Researcher: How does the starting binder sit on its target, the antitoxin of a type II RES/Xre toxin-antitoxin system from unclassified Thioalkalivibrio? The two sequences are these.
Target: MTTTTENATPNRPDQARTFRFDTQQARKRVTVYGLVAKMIGIETKARPIQGKDGPYAHIIETVRLGLPARSLEQIGQSYGIPRVTLVHLAGVSETTYKRRLSKNERLDPEASDRAYRVARIAALAETIFEDHGKAKRWMNTYNRVLEEVPINLLDTEAGTELVETVLHRIDHGVFS
Starting binder: PAQTREELEADLKSLMIELVEEGGEEMLQQFIDYLRIEQPQFYDAAMEVLEENREMFERLIERVARARQ

The predicted pose of the binder on its target:
Amino acid sequence: MTTTTENATPNRPDQARTFRFDTQQARKRVTVYGLVAKMIGIETKARPIQGKDGPYAHIIETVRLGLPARSLEQIGQSYGIPRVTLVHLAGVSETTYKRRLSKNERLDPEASDRAYRVARIAALAETIFEDHGKAKRWMNTYNRVLEEVPINLLDTEAGTELVETVLHRIDHGVFS
Amino acid sequence: PAQTREELEADLKSLMIELVEEGGEEMLQQFIDYLRIEQPQFYDAAMEVLEENREMFERLIERVARARQ
């Protein structure tokens, strides 16, 4: 094999260094972003935001402001996540959560970042399975590779990375 | 795997049309933002596709918006 690279420093190949435009990857990224934005309660397209535009600027701003408690409740209802599990994943007491729901308040930033984690995985599953019911069922069913129910692993970043890895393997298997 | 500019613009144009048909102007804007942030090497080409096909995209966006009422 002949190497043609002139000792170029490796870059992050999934973001800045693709040599060929991948239409399927782009479509999936746009779809995941759109679902996440809907789930975390980005209300209207605020453009520009402090001279910045972009999908991640809106997500970051929303997490820092705090996700509406109602948005997390809707994610739980949509994906069949029991309230006790939902509050555990977000790291918020059930009492605090119920109060914020009743007053139509936002979660604090730490709980919001954890809730965003749940939203991101749900959006990814929905995009990969192309079927809400399959995504919901997969997230709530024991998985032999994970040795756990996927939703239960989302209480840590490491568990979330494992779930994300398995989801990406499923996606690649669908294409091979 | 090298991709010619013409191949790139054809792929971009086809995808951009599909995105407008699926989710209107909002979905197209999300795609432009994705390129600008995550795939900046393709951003200039996408902006040229928009300018070269401005009237077509404007009519398509308007048609999709009316159909969704």

Modeller: The binder is a 69-residue minibinder with three helices. On helix 1, its Leu8, Leu12 and Leu15 cover the target's Phe21, while its Glu18 and Glu22 form salt bridges with the target's Arg27. Helix 2 crosses the target's helices: binder Phe31 rests against target Phe21, Ala26 and Val30, Asp33 meets Gly54 and Pro55, and Glu38 pairs with Arg29. On helix 3, binder Phe42 touches target Arg20 and Phe21. Structures and outcomes alike are computed, not measured: each edit's effect is inferred from how a structure prediction model rates the interface.

Researcher: For the first candidate, E26L on helix 2, what is the expected effect on binding?

Modeller: Expected to have no real effect, so the starting design stays the running best. Glu26 has no steady target contact; Leu26 gains one with the target's Thr44. Elsewhere, binder Glu38 loses its hydrogen bond to target Tyr56. The gain and the loss may offset each other.

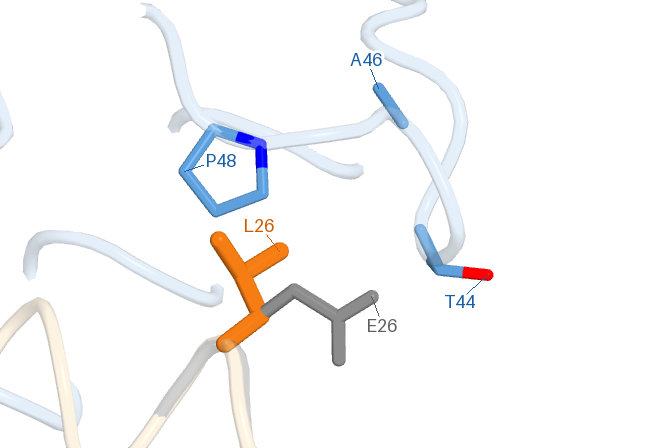
Close-up of E26L, old side chain gray, new one orange and the target's Thr44, Ala46 and Pro48 blue, with the old binder laid onto the new pose. Only one of the repeated predictions is pictured each time, with dashes for its possible hydrogen bonds; the text goes by what most predictions agree on, which may be fewer bonds.

Researcher: True or false: Q30L, also on helix 2, strengthens binding to the target.

Modeller: True, predicted binding improves, and Q30L joins the running best. The contacts don't explain why. Gln30 lies against the target's Tyr33, whereas Leu30 makes only light contact with Val30, Gly34 and Pro55, and binder Phe31 loses its touch on target Ala26.

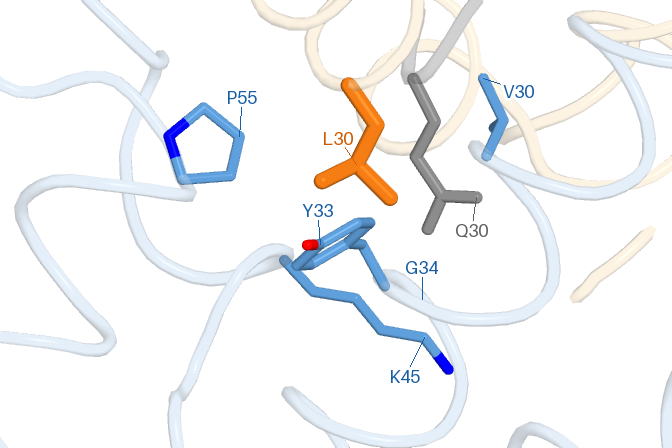
Close-up of Q30L with the target's Val30, Tyr33, Gly34, Lys45 and Pro55.

Researcher: Should the I37M candidate, on helix 2, bind the target worse than the running best?

Modeller: No, about the same is predicted, so the edit is not kept. Ile37 and Met37 both sit against the target's Tyr56. One nonpolar side chain replaces another, which probably accounts for the small effect, although binder Tyr34 also picks up target Val30.

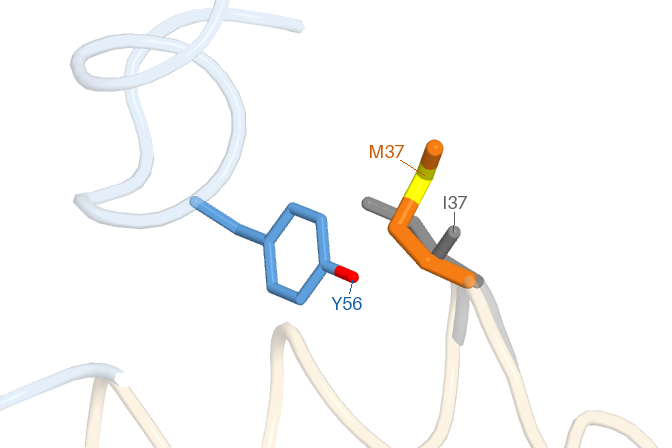
Close-up of I37M with the target's Tyr56, the old binder laid onto the new pose.

Researcher: What is the expected effect of D33V, on helix 2, on binding?

Modeller: Expected to diminish binding greatly; the running best is unchanged. Asp33 touches the target's Gly54 and Pro55, but Val33 finds no steady partner and the whole pose shifts. Binder Leu30, Ile37 and Glu38 gain contacts with the target's helix, at Gly34 or Tyr33, without making up the loss. A likely reason is that this spot needs the polar, charged side chain.

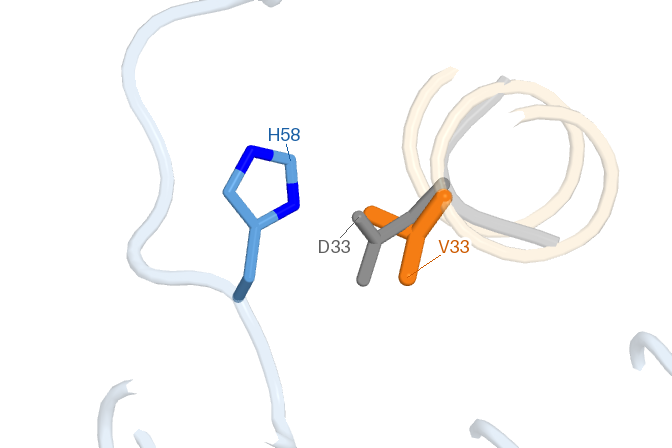
Close-up of D33V with the target's His58, the old binder laid onto the new pose.

Researcher: True or false: F31R, in the middle of helix 2, strengthens binding.

Modeller: False; predicted binding gets much weaker, and the edit is dropped. Phe31 rests on the target's Phe21 and Val30. With Arg31 the model no longer places the binder with any confidence, so there are no new contacts to read. Presumably a charged side chain is a poor substitute for an aromatic one against these nonpolar residues.

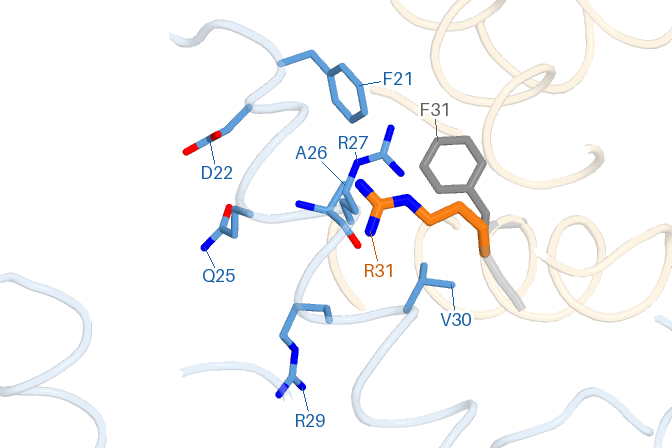
Close-up of F31R with the target's Phe21, Asp22, Gln25, Ala26, Arg27, Arg29 and Val30, the variant laid onto the earlier design's pose.

Researcher: Should E26H/D33V, both on helix 2, bind worse than the running best?

Modeller: Yes, much worse by prediction, so neither edit is carried forward. Glu26 only grazes the target's Thr44 and Lys45, and His26 has no steady contact. Asp33 gives up Gly54 and Pro55; Val33 now reaches target Tyr33 and Ile59 in a shifted pose. D33V alone is also predicted to be far worse, so it may carry most of the harm, but the share due to His26 is unknown.

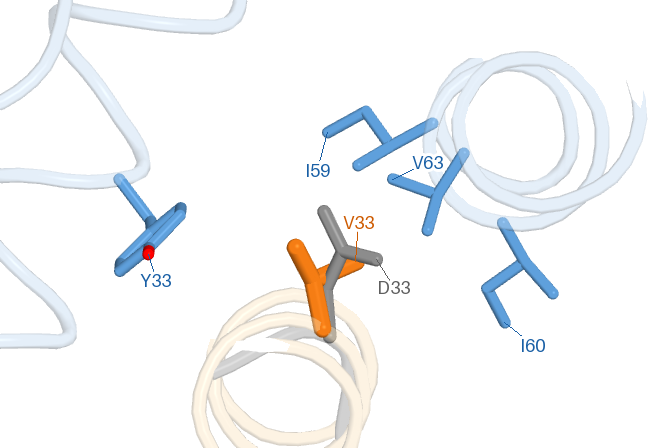
Close-up of D33V from the E26H/D33V candidate with the target's Tyr33, Ile59, Ile60 and Val63, the old binder laid onto the new pose.

Researcher: What is the expected effect of E22K/L30K, one edit on helix 1 and one on helix 2?

Modeller: Expected to diminish binding; the running best stands. Glu22 forms a salt bridge with the target's Arg27, and Lys22 puts a second positive charge there instead. Lys30 does touch target Gly34, more firmly than Leu30 meets its neighbours. Repulsion at Arg27 is a plausible cause, but the two edits are not separated.

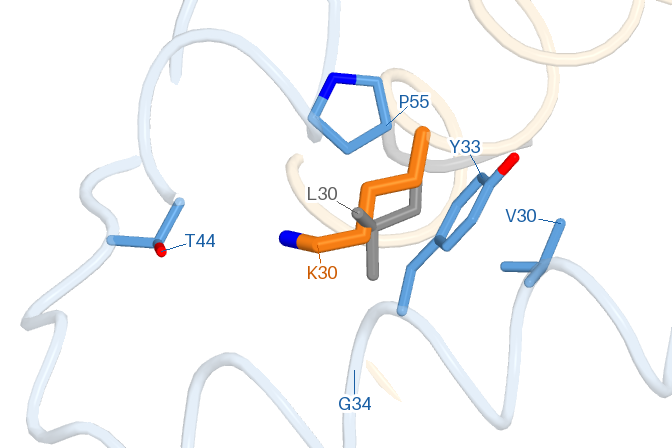
Close-up of L30K from the E22K/L30K candidate with the target's Val30, Tyr33, Gly34, Thr44 and Pro55.

Researcher: True or false: A2Y/Q29F, in the first loop and on helix 2, strengthens binding.

Modeller: False; predicted binding is essentially unchanged, and both edits are left out. Tyr2 only skims the target from Arg17 to Arg20, where Ala2 skims Arg20 alone. Gln29 touches the target's Pro48 and Ile49 and hydrogen-bonds to the backbone of Ile49. Phe29 loses that bond but covers Ala46, Arg47 and Pro48, perhaps a fair exchange.

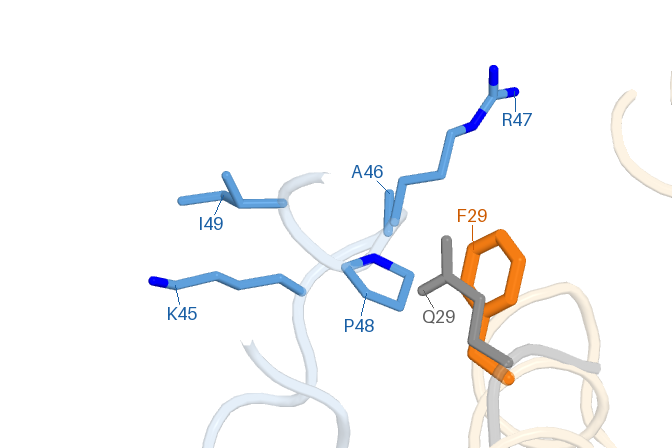
Close-up of Q29F from the A2Y/Q29F candidate with the target's Lys45, Ala46, Arg47, Pro48 and Ile49.

Researcher: Should L8P, on helix 1, bind worse than the running best?

Modeller: Yes, much worse is predicted, and the edit is rejected. Leu8 sits on the target's Phe21; Pro8 has no steady contact. Nearby, binder Gln3 loses Arg20 and its hydrogen bond to the backbone of Phe21, and Phe42 loses Arg20. Proline fits poorly inside a helix, which probably adds to the loss of the leucine's nonpolar contact.

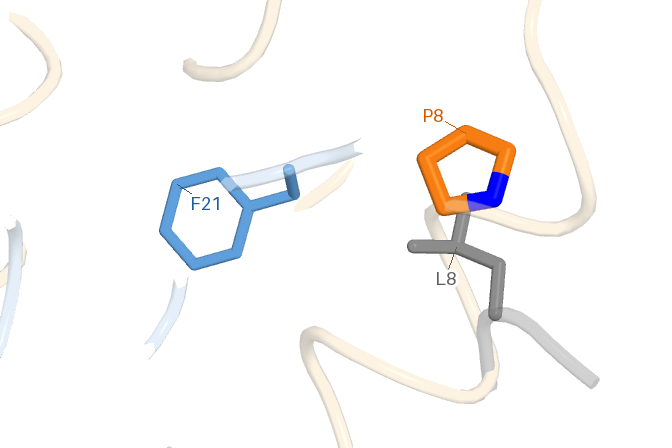
Close-up of L8P with the target's Phe21.

Researcher: What is the expected effect of E7Q/L30F, on helices 1 and 2?

Modeller: Expected to have no real effect, so the running best keeps Glu7 and Leu30. Glu7 only brushes the target's Arg20, and Gln7 has no steady contact. Phe30 makes firmer contact than Leu30, meeting target Val30, Tyr33 and Pro55. The contacts don't show why that brings no predicted gain, and the two edits are not told apart.

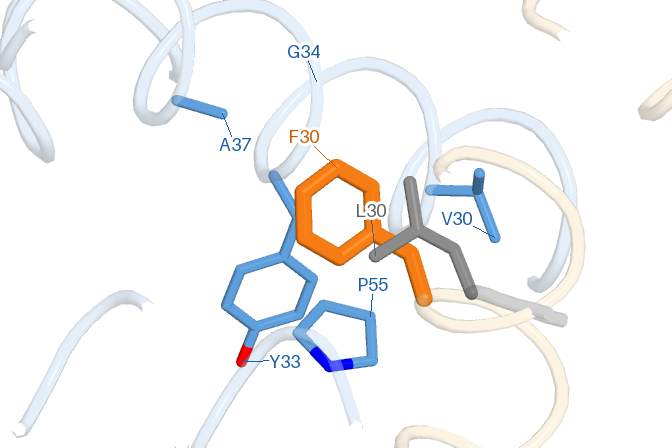
Close-up of L30F from the E7Q/L30F candidate with the target's Val30, Tyr33, Gly34, Ala37 and Pro55.

Researcher: True or false: L35F/Q41G, on helices 2 and 3, strengthens binding.

Modeller: False; predicted binding gets much weaker, and the pair is discarded. Leu35 lightly touches the target's Phe21 and Gln41 lightly touches Phe19. Neither replacement can be read, because the model gives no reliable placement for this candidate. Glycine loosens helices and phenylalanine is bulkier than leucine, so either edit could be to blame.

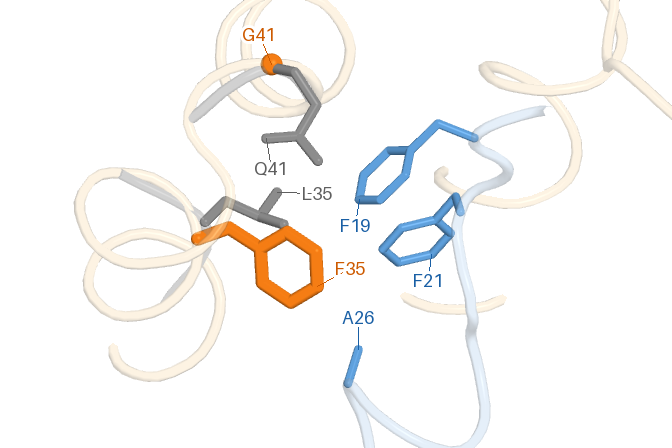
Close-up of L35F/Q41G with the target's Phe19, Phe21 and Ala26, the variant laid onto the earlier design's pose.

Researcher: Should L12I/Q41R, on helices 1 and 3, bind worse than the running best?

Modeller: No, about the same is predicted, and the running best does not change. Ile12 keeps Leu12's contact with the target's Phe21, as expected from two nonpolar side chains of equal size. Arg41 sits more firmly on target Phe19 than Gln41 does, and binder Glu18 gains contact with Arg27, with no clear benefit.

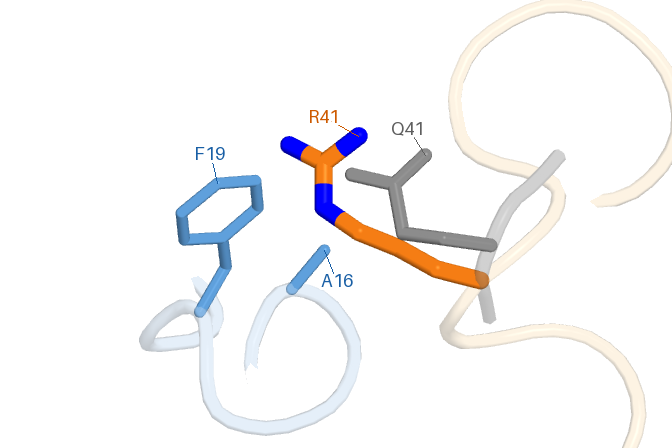
Close-up of Q41R from the L12I/Q41R candidate with the target's Ala16 and Phe19.

Researcher: What is the expected effect of E26L/Q29A, both on helix 2?

Modeller: Expected to enhance binding, and both edits join Q30L in the running best. Leu26 and Ala29 now both rest on the target's Pro55, where small or nonpolar side chains plausibly fit well. Gln29's contacts with Pro48 and Ile49, including its hydrogen bond, are gone. Binder Asp33 gains Tyr56 and Glu38 gains Arg29. E26L alone made no predicted difference to the starting design, which hints at Q29A or the pairing but doesn't settle it.

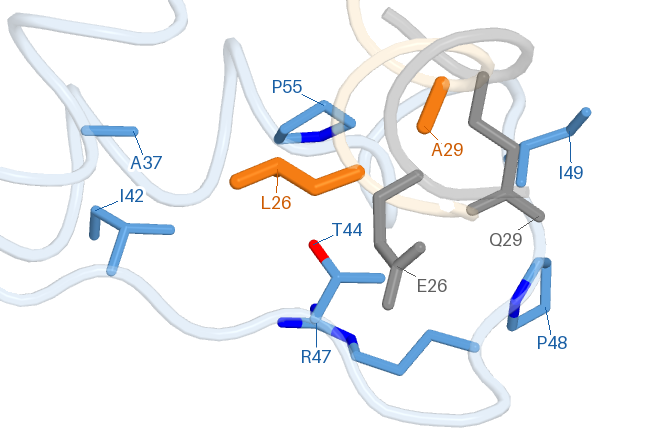
Close-up of E26L/Q29A with the target's Ala37, Ile42, Thr44, Arg47, Pro48, Ile49 and Pro55.

Researcher: True or false: F31K, on helix 2, strengthens binding.

Modeller: False; predicted binding gets much weaker, and Phe31 stays. It rests on the target's Phe21 and Val30, and with Lys31 the binder again has no trustworthy placement. As with F31R, a positive charge probably suits this nonpolar patch badly.

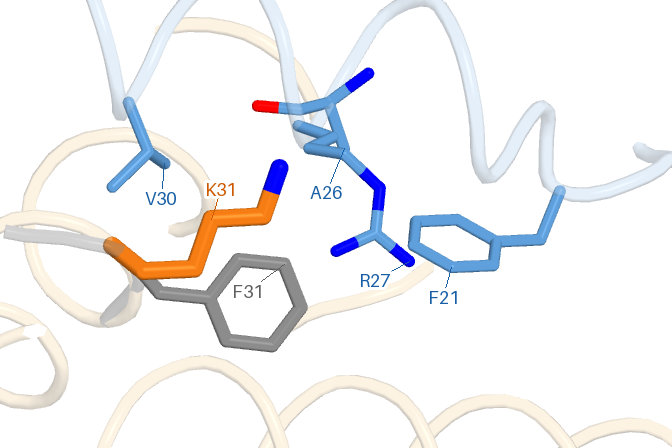
Close-up of F31K with the target's Phe21, Ala26, Arg27 and Val30, the variant laid onto the earlier design's pose.

Researcher: Should I37F, on helix 2, bind worse than the running best?

Modeller: No, it is predicted to bind better, and it becomes part of the running best. Phe37 keeps Ile37's place against the target's Tyr56, though binder Leu26 loses Pro55. An aromatic ring beside a tyrosine is a likely reason, since the nonaromatic I37M brought no predicted gain.

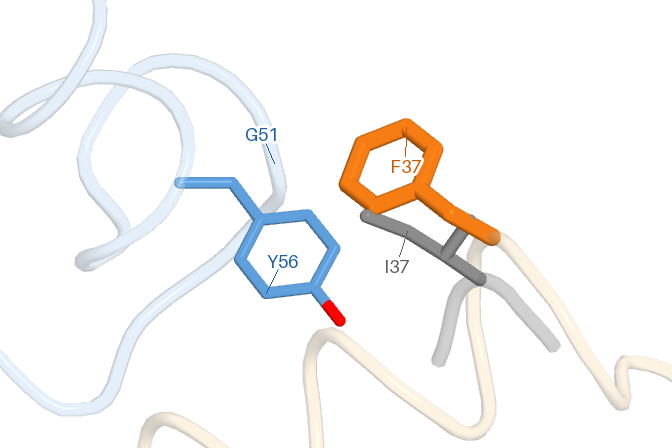
Close-up of I37F with the target's Gly51 and Tyr56.

Researcher: What is the expected effect of R36Q/F42S, on helices 2 and 3?

Modeller: Expected to diminish binding greatly, so neither edit is kept. Arg36 only grazes the target's Gly51, and Gln36 has no steady contact. Phe42 covers Phe19, Arg20 and Phe21; Ser42 keeps only Phe21. Binder Leu15 also loses Phe21, Phe31 loses Ala26 and Glu38 loses Arg29. Swapping a large aromatic for a small polar side chain is the likelier cause, but the edits were not tried apart.

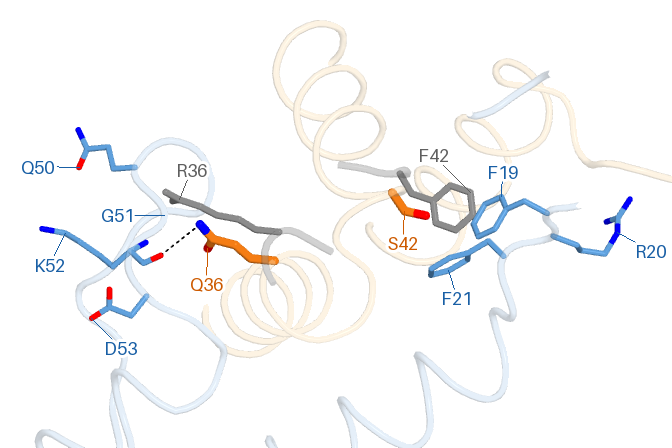
Close-up of R36Q/F42S with the target's Phe19, Arg20, Phe21, Gln50, Gly51, Lys52 and Asp53.

Researcher: Which design is the overall best, then?

Modeller: The starting design with E26L/Q29A/Q30L/I37F, predicted to bind far better than the start.
Final binder: PAQTREELEADLKSLMIELVEEGGELMLALFIDYLRFEQPQFYDAAMEVLEENREMFERLIERVARARQ

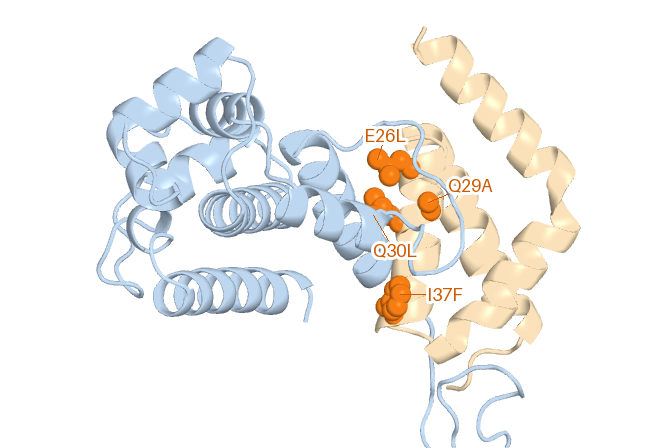
The whole final complex, target pale blue and binder pale orange, with the side chains that differ from the start as orange spheres.

Researcher: What does this target want from a binder?

Modeller: The predictions favor a nonpolar core around the target's Phe21. Binder Leu8, Leu12, Leu15, Phe31 and Phe42 all touch it. Position 31 should stay aromatic, as both positive replacements are predicted to do great harm. Position 8 should not be proline, and position 12 appears to accept isoleucine. Phe42 looks worth keeping, though its loss was only seen alongside R36Q.

Beside that core, the target's Arg27 and Arg29 call for negative side chains: binder Glu18 and Glu22 for the first, Glu38 for the second. Lysine at 22 looks unwise, with the doubt that L30K came with it.

At the target's Pro55 and Tyr56, keep Asp33, which in the final model touches both and hydrogen-bonds to the backbone of Tyr56. Valine there is predicted to be very costly, alone or with E26H. Phenylalanine suits position 37, against Tyr56. Leucine is favored at 30, and leucine at 26 with alanine at 29 works as a pair. More contact isn't always better: Phe30 touches more of the target than Leu30, yet the candidate carrying it is predicted to do no better.